Side chains at the interface of a minibinder and ribosomal protein bL21

The target is bL21, a protein of the large subunit of the bacterial ribosome. Its binding site here is a surface of beta strands and neighbouring loops, and the binder is a helical miniprotein of 65 residues.

Target sequence: MYAVVKVAGVQVRVQEGDRVQVPRLPAEPGSQVQLSDVLLVSNQGQASIGSPTVAGASVEARVSSHGLRDKVIVFKMKRRKNYRRKRGHRQPFTELEIQKIVM

Starting binder sequence: QMSLFEFMFEAFVEALEFSRREQREFLRLTLEALGGNEDEEVIYAVMARTAKEIAARQARRRAQQ

The two are predicted to dock like this:
């Protein structure tokens, strides 16, 4: 069973028990969040497709932490491992622990 | 990183278990309907509608078995 949710402007595929990174959310670590913009739910070939969201569906998650990550810029061959690190391309993110997909 | 279209294409294909023929049809019909439109709401709406149409055909074929 998995869902596709829209969080802070990006789509993320989630399953119960996953840890996923999303654009930074205002919630504090340890708090519970409910993701209501569910676009798709799939369970063993039985799919619910949103119009644009699946009515009555939500995903319960816990905020695990916040952080900064390097943004991948353009093509792999233009990045050098040590040259590119930690300079001007960091993005705030929130790590979520996916607890339950509610239908 | 994947575009919205690429992300949702893979998600629909997996969720609805599209065959290779259905995947080609899904790709063709959605690209034709979009005509290069990059609006995310339009992309999702076109893809969701097209996926439902192909899934309805799947269901009819399986009912004949």
């Amino acid at each position: 069973m998995y869902a596709v949710v829209k969080v802070a402007g990006v789509q993320v595929r989630v399953q119960e028990g996953d840890r996923v990174q999303v654009p930074r959310l205002p919630a504090e670590p340890g708090s519970q969040v409910q993701l209501s913009d569910v676009l798709l739910v799939s369970n063993q070939g039985q799919a619910s497709i949103g119009s644009p969201t699946v009515a009555g569906a939500s995903v319960e998650a816990r905020v695990s932490s916040h952080g900064l990550r390097d943004k991948v810029i353009v093509f792999k061959m233009k990045r050098r491992k040590n040259y590119r690190r930690k300079r001007g391309h960091r993005q705030p993110f929130t790590e979520l622990e996916i607890q339950k997909i509610v239908m | 990183q994947m575009s919205l279209f690429e992300f949702m294409f893979e998600a629909f294909v997996e969720a609805l278990e599209f065959s290779r023929r259905e995947q080609r049809e899904f790709l063709r019909l959605t690209l034709e309907a979009l005509g290069g439109n990059e609006d995310e709401e339009v992309i999702y709406a076109v893809m969701a509608r097209t996926a439902k149409e192909i899934a309805a055909r799947q269901a009819r074929r399986r009912a004949q078995q």

The binder's first helix lies across target strands that carry Tyr2, Val4, Gln11 and Arg13, and reaches Leu40, Ala47 and Ile49. Its third helix meets target Lys6, Leu39 and the stretch from Ile49 to Pro52. All structures and effects described here are computed predictions, judged at the interface, and none is measured. Each mutant is made from the best design so far and compared with it, and its edits carry forward only where stated.

The first mutant, p.Glu14Met in helix 1, is predicted to bind far more weakly. Binder Glu14 rests against target Tyr2 and forms a salt bridge with target Arg13. Methionine lies against both but has no charge to pair with the arginine, and binder Met8 also loses contact with target Val4. Nonpolar contact seems a poor substitute for the charge pair.

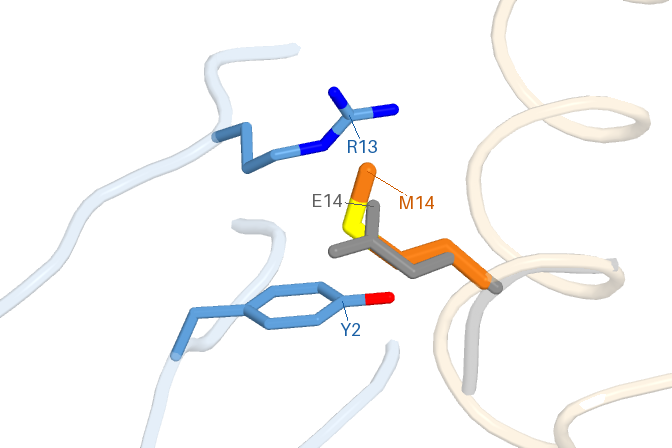
The edit p.Glu14Met beside target Tyr2 and Arg13, with the old side chain in gray, the new one in orange and target residues in blue. The close-ups each come from a single predicted structure, whose polar contacts are dashed; only those that persist from model to model count as bonds in the text.

With p.Lys52Tyr in helix 3, predicted affinity falls sharply. Lysine's flexible chain and polar tip let it lie along target Ile49 while hydrogen bonding to target Ser51. The tyrosine mutant cannot be placed reliably on the target, so it is only a guess that the rigid ring fits badly.

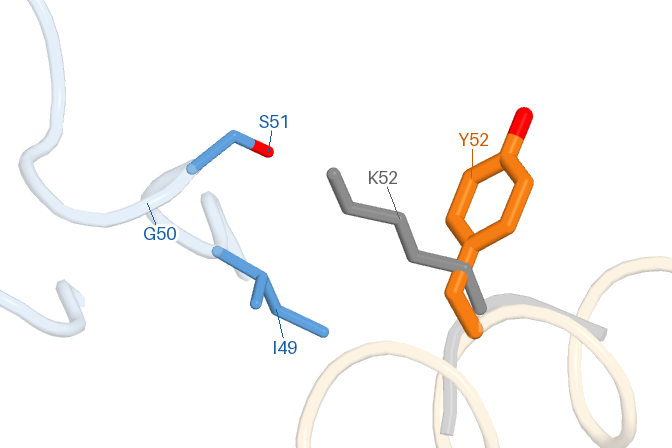
The edit p.Lys52Tyr with target Ile49, Gly50 and Ser51.

Also in helix 3, p.Glu40Leu is expected to hurt a great deal. The glutamate forms a salt bridge with target Lys6, whereas leucine finds no lasting partner. Elsewhere, binder Met8 gains contact with target Gln11, and binder Tyr44 no longer rests on target Gly50. The lost charge pair is the likeliest cause.

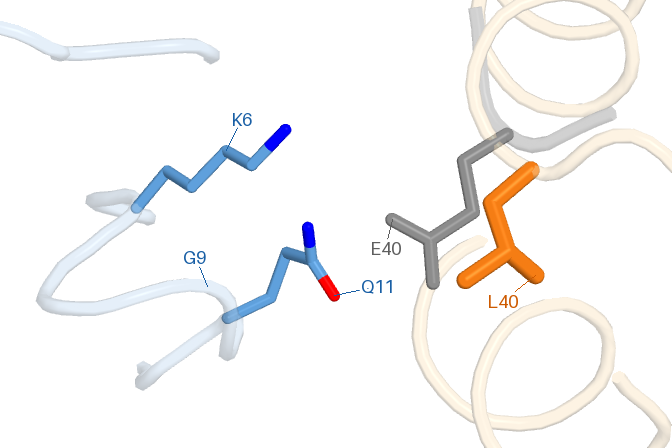
The edit p.Glu40Leu with target Lys6, Gly9 and Gln11.

The loop edit p.Glu17Gln leaves predicted binding about the same and is not kept. Either side chain only grazes target Gly45, and binder Tyr44 again stops resting on target Gly50. This glutamate has no salt bridge to the target, which may be why its charge is dispensable.

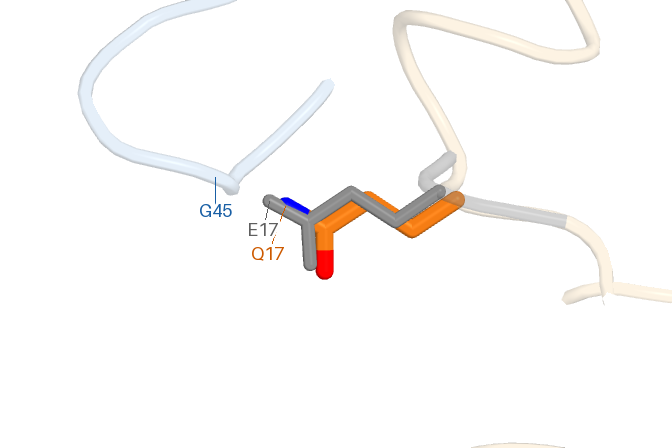
The edit p.Glu17Gln near target Gly45.

The next mutant combines p.Phe12Val in helix 1 with p.Tyr44Phe in helix 3, and predicted binding is much weaker. Valine still touches target Ile49, though it offers less surface than the ring it replaces. At binder position 44, phenylalanine still sits against target Leu39, Gly50 and Pro52, but lacks the hydroxyl through which tyrosine hydrogen bonds to their backbone. Either edit, or both, could be responsible.

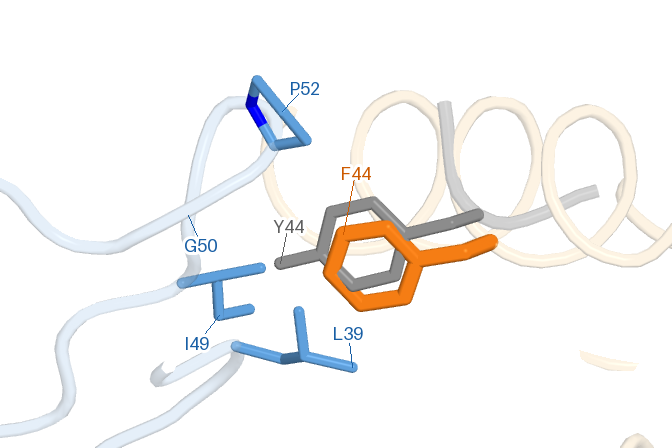
The edit p.Tyr44Phe with target Leu39, Ile49, Gly50 and Pro52.

Together, p.Glu14Arg and p.Glu40Arg are predicted to weaken binding greatly. Salt bridges give way to like charges: binder Arg14 sits near target Arg13, and binder Arg40 near target Lys6. Arg40 does gain a hydrogen bond to target Gln11, while binder Met8 loses target Val4. Repulsion probably adds to the lost attraction, although each edit's share is unknown.

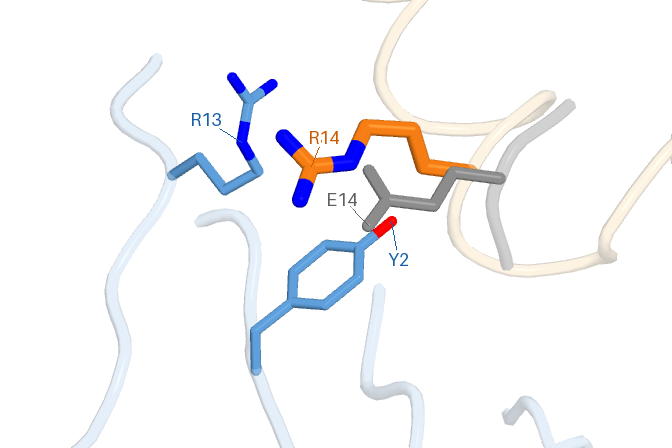
The edit p.Glu14Arg with target Tyr2 and Arg13.

Near the start of helix 1, p.Leu4Phe is predicted to strengthen binding. Both side chains lie against target Gln11, but a flat ring can offer a broader face to the glutamine. Binder Met8 also gains contact with target Leu39, suggesting a snugger fit for this part of the helix. The mutant becomes the best design so far, and Phe4 carries forward.

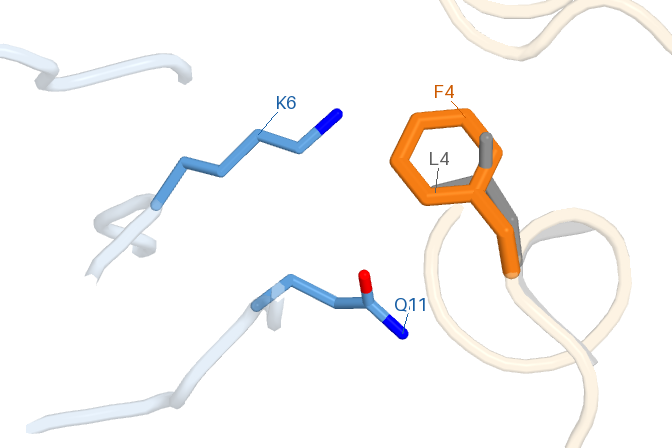
The edit p.Leu4Phe with target Lys6 and Gln11.

Predicted affinity falls steeply with p.Phe12Trp, further along the same helix. Phenylalanine makes a nonpolar contact with target Ile49, while the tryptophan mutant yields no trustworthy arrangement of the complex. The larger ring may not fit, but there are no reliable contacts to confirm that.

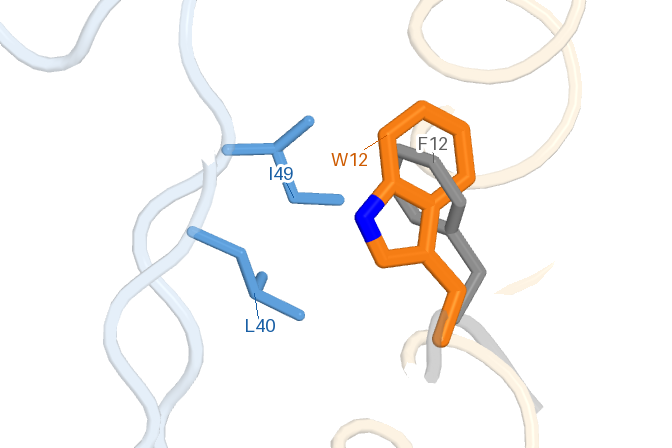
The edit p.Phe12Trp with target Leu40 and Ile49.

In helix 3, p.Ala55Gln is expected to hurt. The alanine makes no consistent contact with the target, and glutamine only brushes target Ala47. These contacts do not explain the decline.

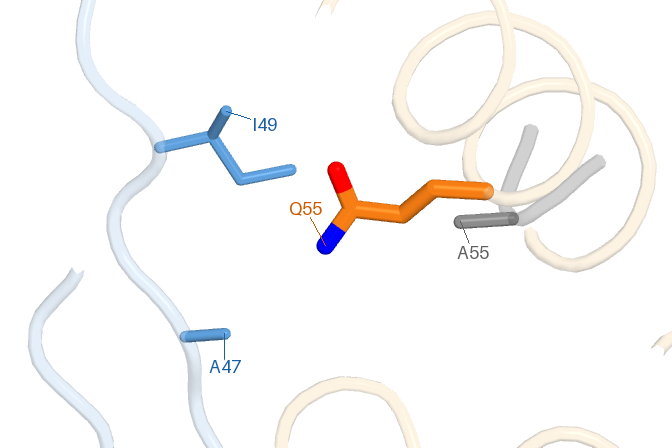
The edit p.Ala55Gln with target Ala47 and Ile49.

The mutant p.Ala15Ser, in helix 1, is predicted to bind more weakly. The alanine nestles against target Leu40, and its backbone hydrogen bonds to target Tyr2. Serine keeps the leucine contact but loses that bond. Its hydroxyl may also be unwelcome beside a nonpolar side chain, and serine generally favours helices less than alanine does.

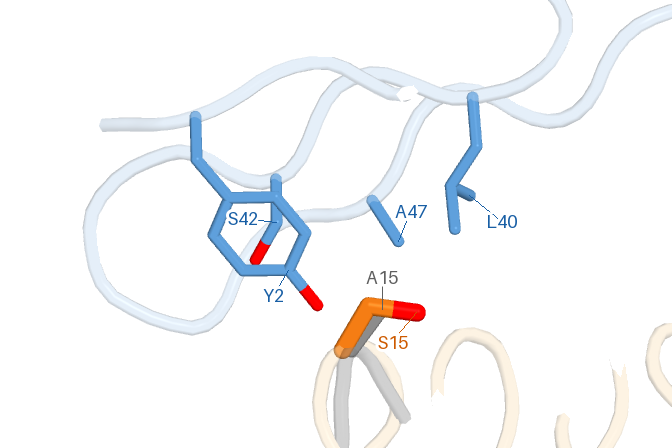
The edit p.Ala15Ser with target Tyr2, Leu40, Ser42 and Ala47.

With p.Tyr44Ile, predicted binding is far weaker. Tyrosine both lies against target Leu39, Gly50 and Pro52 and hydrogen bonds to their backbone. The shorter, branched isoleucine only just reaches Leu39 and has no polar tip. A new contact between binder Met8 and target Gln11 apparently cannot compensate.

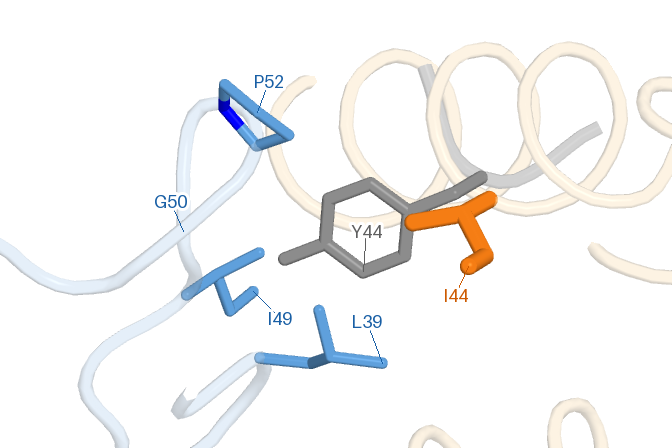
The edit p.Tyr44Ile with target Leu39, Ile49, Gly50 and Pro52.

With p.Glu14Asp, predicted affinity rises. Aspartate preserves the salt bridge to target Arg13 and hydrogen bonds to target Tyr2, which glutamate simply rested against. The backbone of binder Ala15 gives up its own bond to Tyr2, so losing that bond is not always costly overall. The shorter acid seems better placed to serve both target residues. Asp14 joins Phe4 in the best design so far.

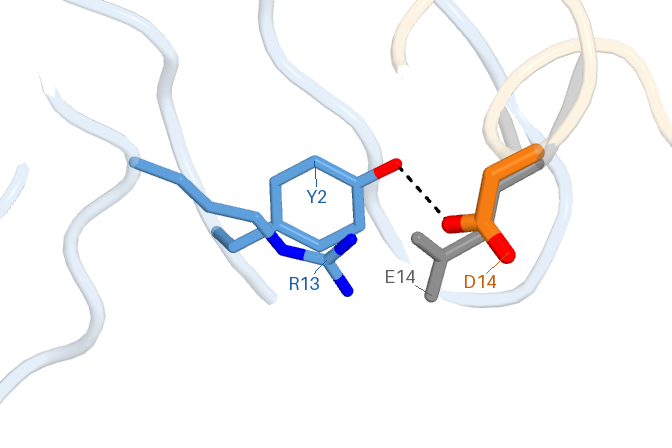
The edit p.Glu14Asp with target Tyr2 and Arg13.

On this new background, p.Ala55Gln is predicted to weaken binding. Neither alanine nor glutamine holds a contact with the target here, and the backbone bond from binder Ala15 to target Tyr2 returns. Again, the contacts leave the result unexplained.

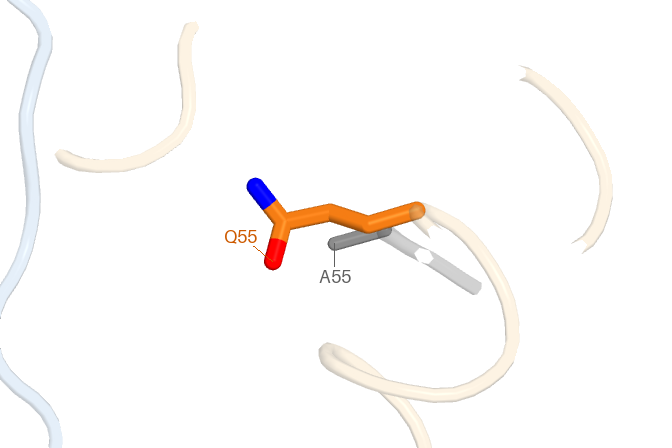
The edit p.Ala55Gln, with no target residue close enough to be drawn.

Pairing p.Gln1Val at the binder's amino terminus with p.Ala11Phe in helix 1 is expected to hurt severely. Binder Gln1 has no stable target partner, while Ala11 lightly touches target Tyr2, Val4 and Leu40. The mutant has no dependable predicted placement. Crowding by a large ring at position 11 is plausible, but neither edit is tested alone.

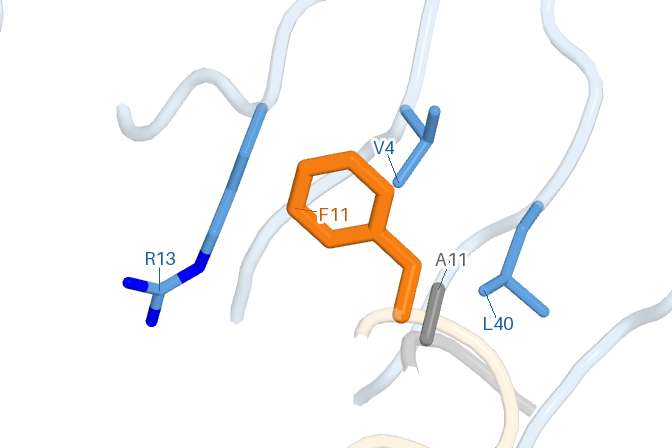
The edit p.Ala11Phe with target Val4, Arg13 and Leu40.

The mutant p.Tyr44Ser is predicted to bind much more weakly. Serine keeps none of tyrosine's contacts with target Leu39, Gly50 and Pro52. The salt bridge from binder Glu40 to target Lys6 also disappears, although binder Ala15 regains its bond to target Tyr2. A hydroxyl alone seems insufficient without a ring to fill the space and carry it to the target backbone.

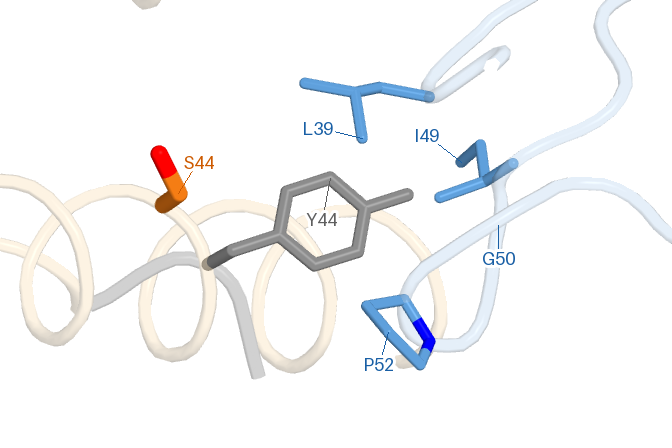
The edit p.Tyr44Ser with target Leu39, Ile49, Gly50 and Pro52.

Combining p.Glu53Arg and p.Ala55Gln in helix 3 is expected to help. Binder Gln55 now hydrogen bonds to the backbone of target Ala47, where alanine made no contact that lasted, and binder Ala15 recovers its bond to target Tyr2. Position 53 has no persistent target partner before or after. Since p.Ala55Gln alone is predicted to hurt on the same background, Arg53 matters in this pairing, perhaps by shifting the helix or its local charge balance. Its effect without Gln55 is unknown. Both edits enter the best design so far.

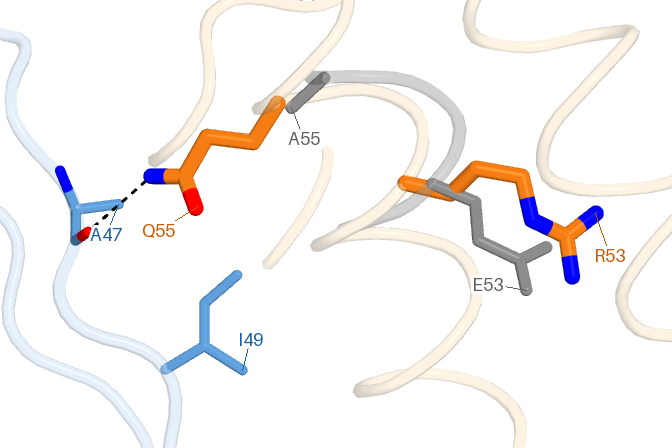
The edits p.Ala55Gln and p.Glu53Arg with target Ala47 and Ile49.

When p.Phe7Tyr and p.Asp14Asn are made together in helix 1, predicted affinity falls a long way. Binder Phe7 spreads across target Val4, Gln11, Val12 and Arg13. Tyrosine retains only the Gln11 packing, while adding a hydrogen bond to the Arg13 backbone. Neutral Asn14 loses the salt bridge to target Arg13 and merely skims target Tyr2. Both edits remove plausible sources of affinity, and their effects cannot be separated.

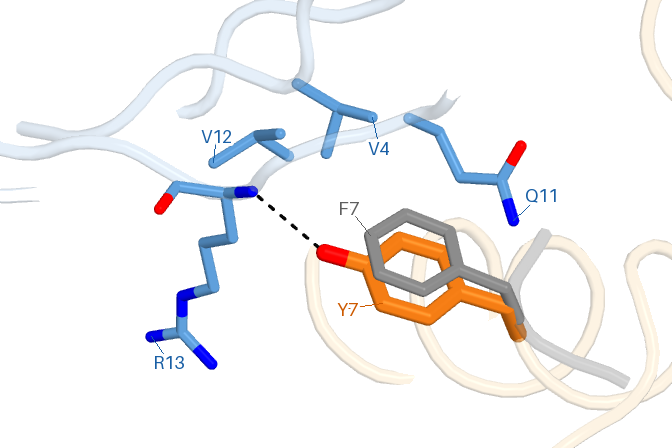
The edit p.Phe7Tyr with target Val4, Gln11, Val12 and Arg13.

The edit p.Phe7Gln is predicted to weaken binding drastically. The ring's broad contact with target Val4, Gln11, Val12 and Arg13 shrinks to a glancing touch on Gln11. A flexible polar side chain appears unable to cover this strand surface as phenylalanine does.

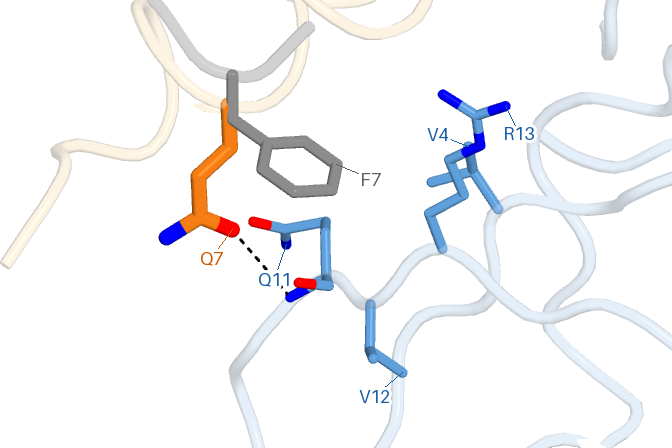
The edit p.Phe7Gln with target Val4, Gln11, Val12 and Arg13.

The best design of the series carries p.Leu4Phe, p.Glu14Asp, p.Glu53Arg and p.Ala55Gln. It is predicted to bind far more tightly than the starting design, and its interface is modelled with confidence.

Final binder sequence: QMSFFEFMFEAFVDALEFSRREQREFLRLTLEALGGNEDEEVIYAVMARTAKRIQARQARRRAQQ

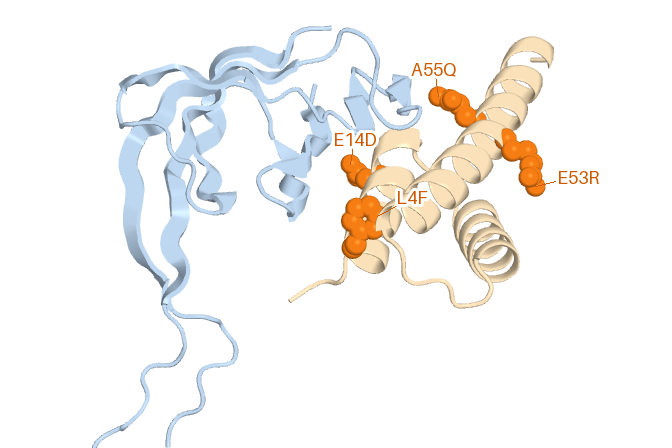
The whole final complex, with the target in pale blue, the binder in pale orange and the side chains that differ from the start as orange spheres.

Against this target, the predictions favour a first helix with a largely nonpolar face. That means phenylalanine at binder position 4 against target Gln11, at position 7 across target Val4 and Gln11 to Arg13, and at position 12 against target Leu40 and Ile49. Binder Met8 and Leu16 add to this face, though neither is varied. Alanine is preferred to serine at position 15, and a small residue probably suits position 11 too.

They also favour acids opposite the target's positive charges: aspartate at binder position 14 for target Arg13 and neighbouring Tyr2, and glutamate at position 40 for target Lys6. In the binder's third helix, Tyr44 supplies both a ring and a hydroxyl for target Leu39, Gly50 and Pro52, and Lys52 spans target Ile49 and Ser51. Binder Gln55 is favoured only alongside Arg53. The changes to avoid, by these predictions, are removing or reversing the charge at positions 14 and 40, replacing the ring at 7 or 44 with a nonaromatic side chain, and putting bulkier rings at 12, 52 and probably 11.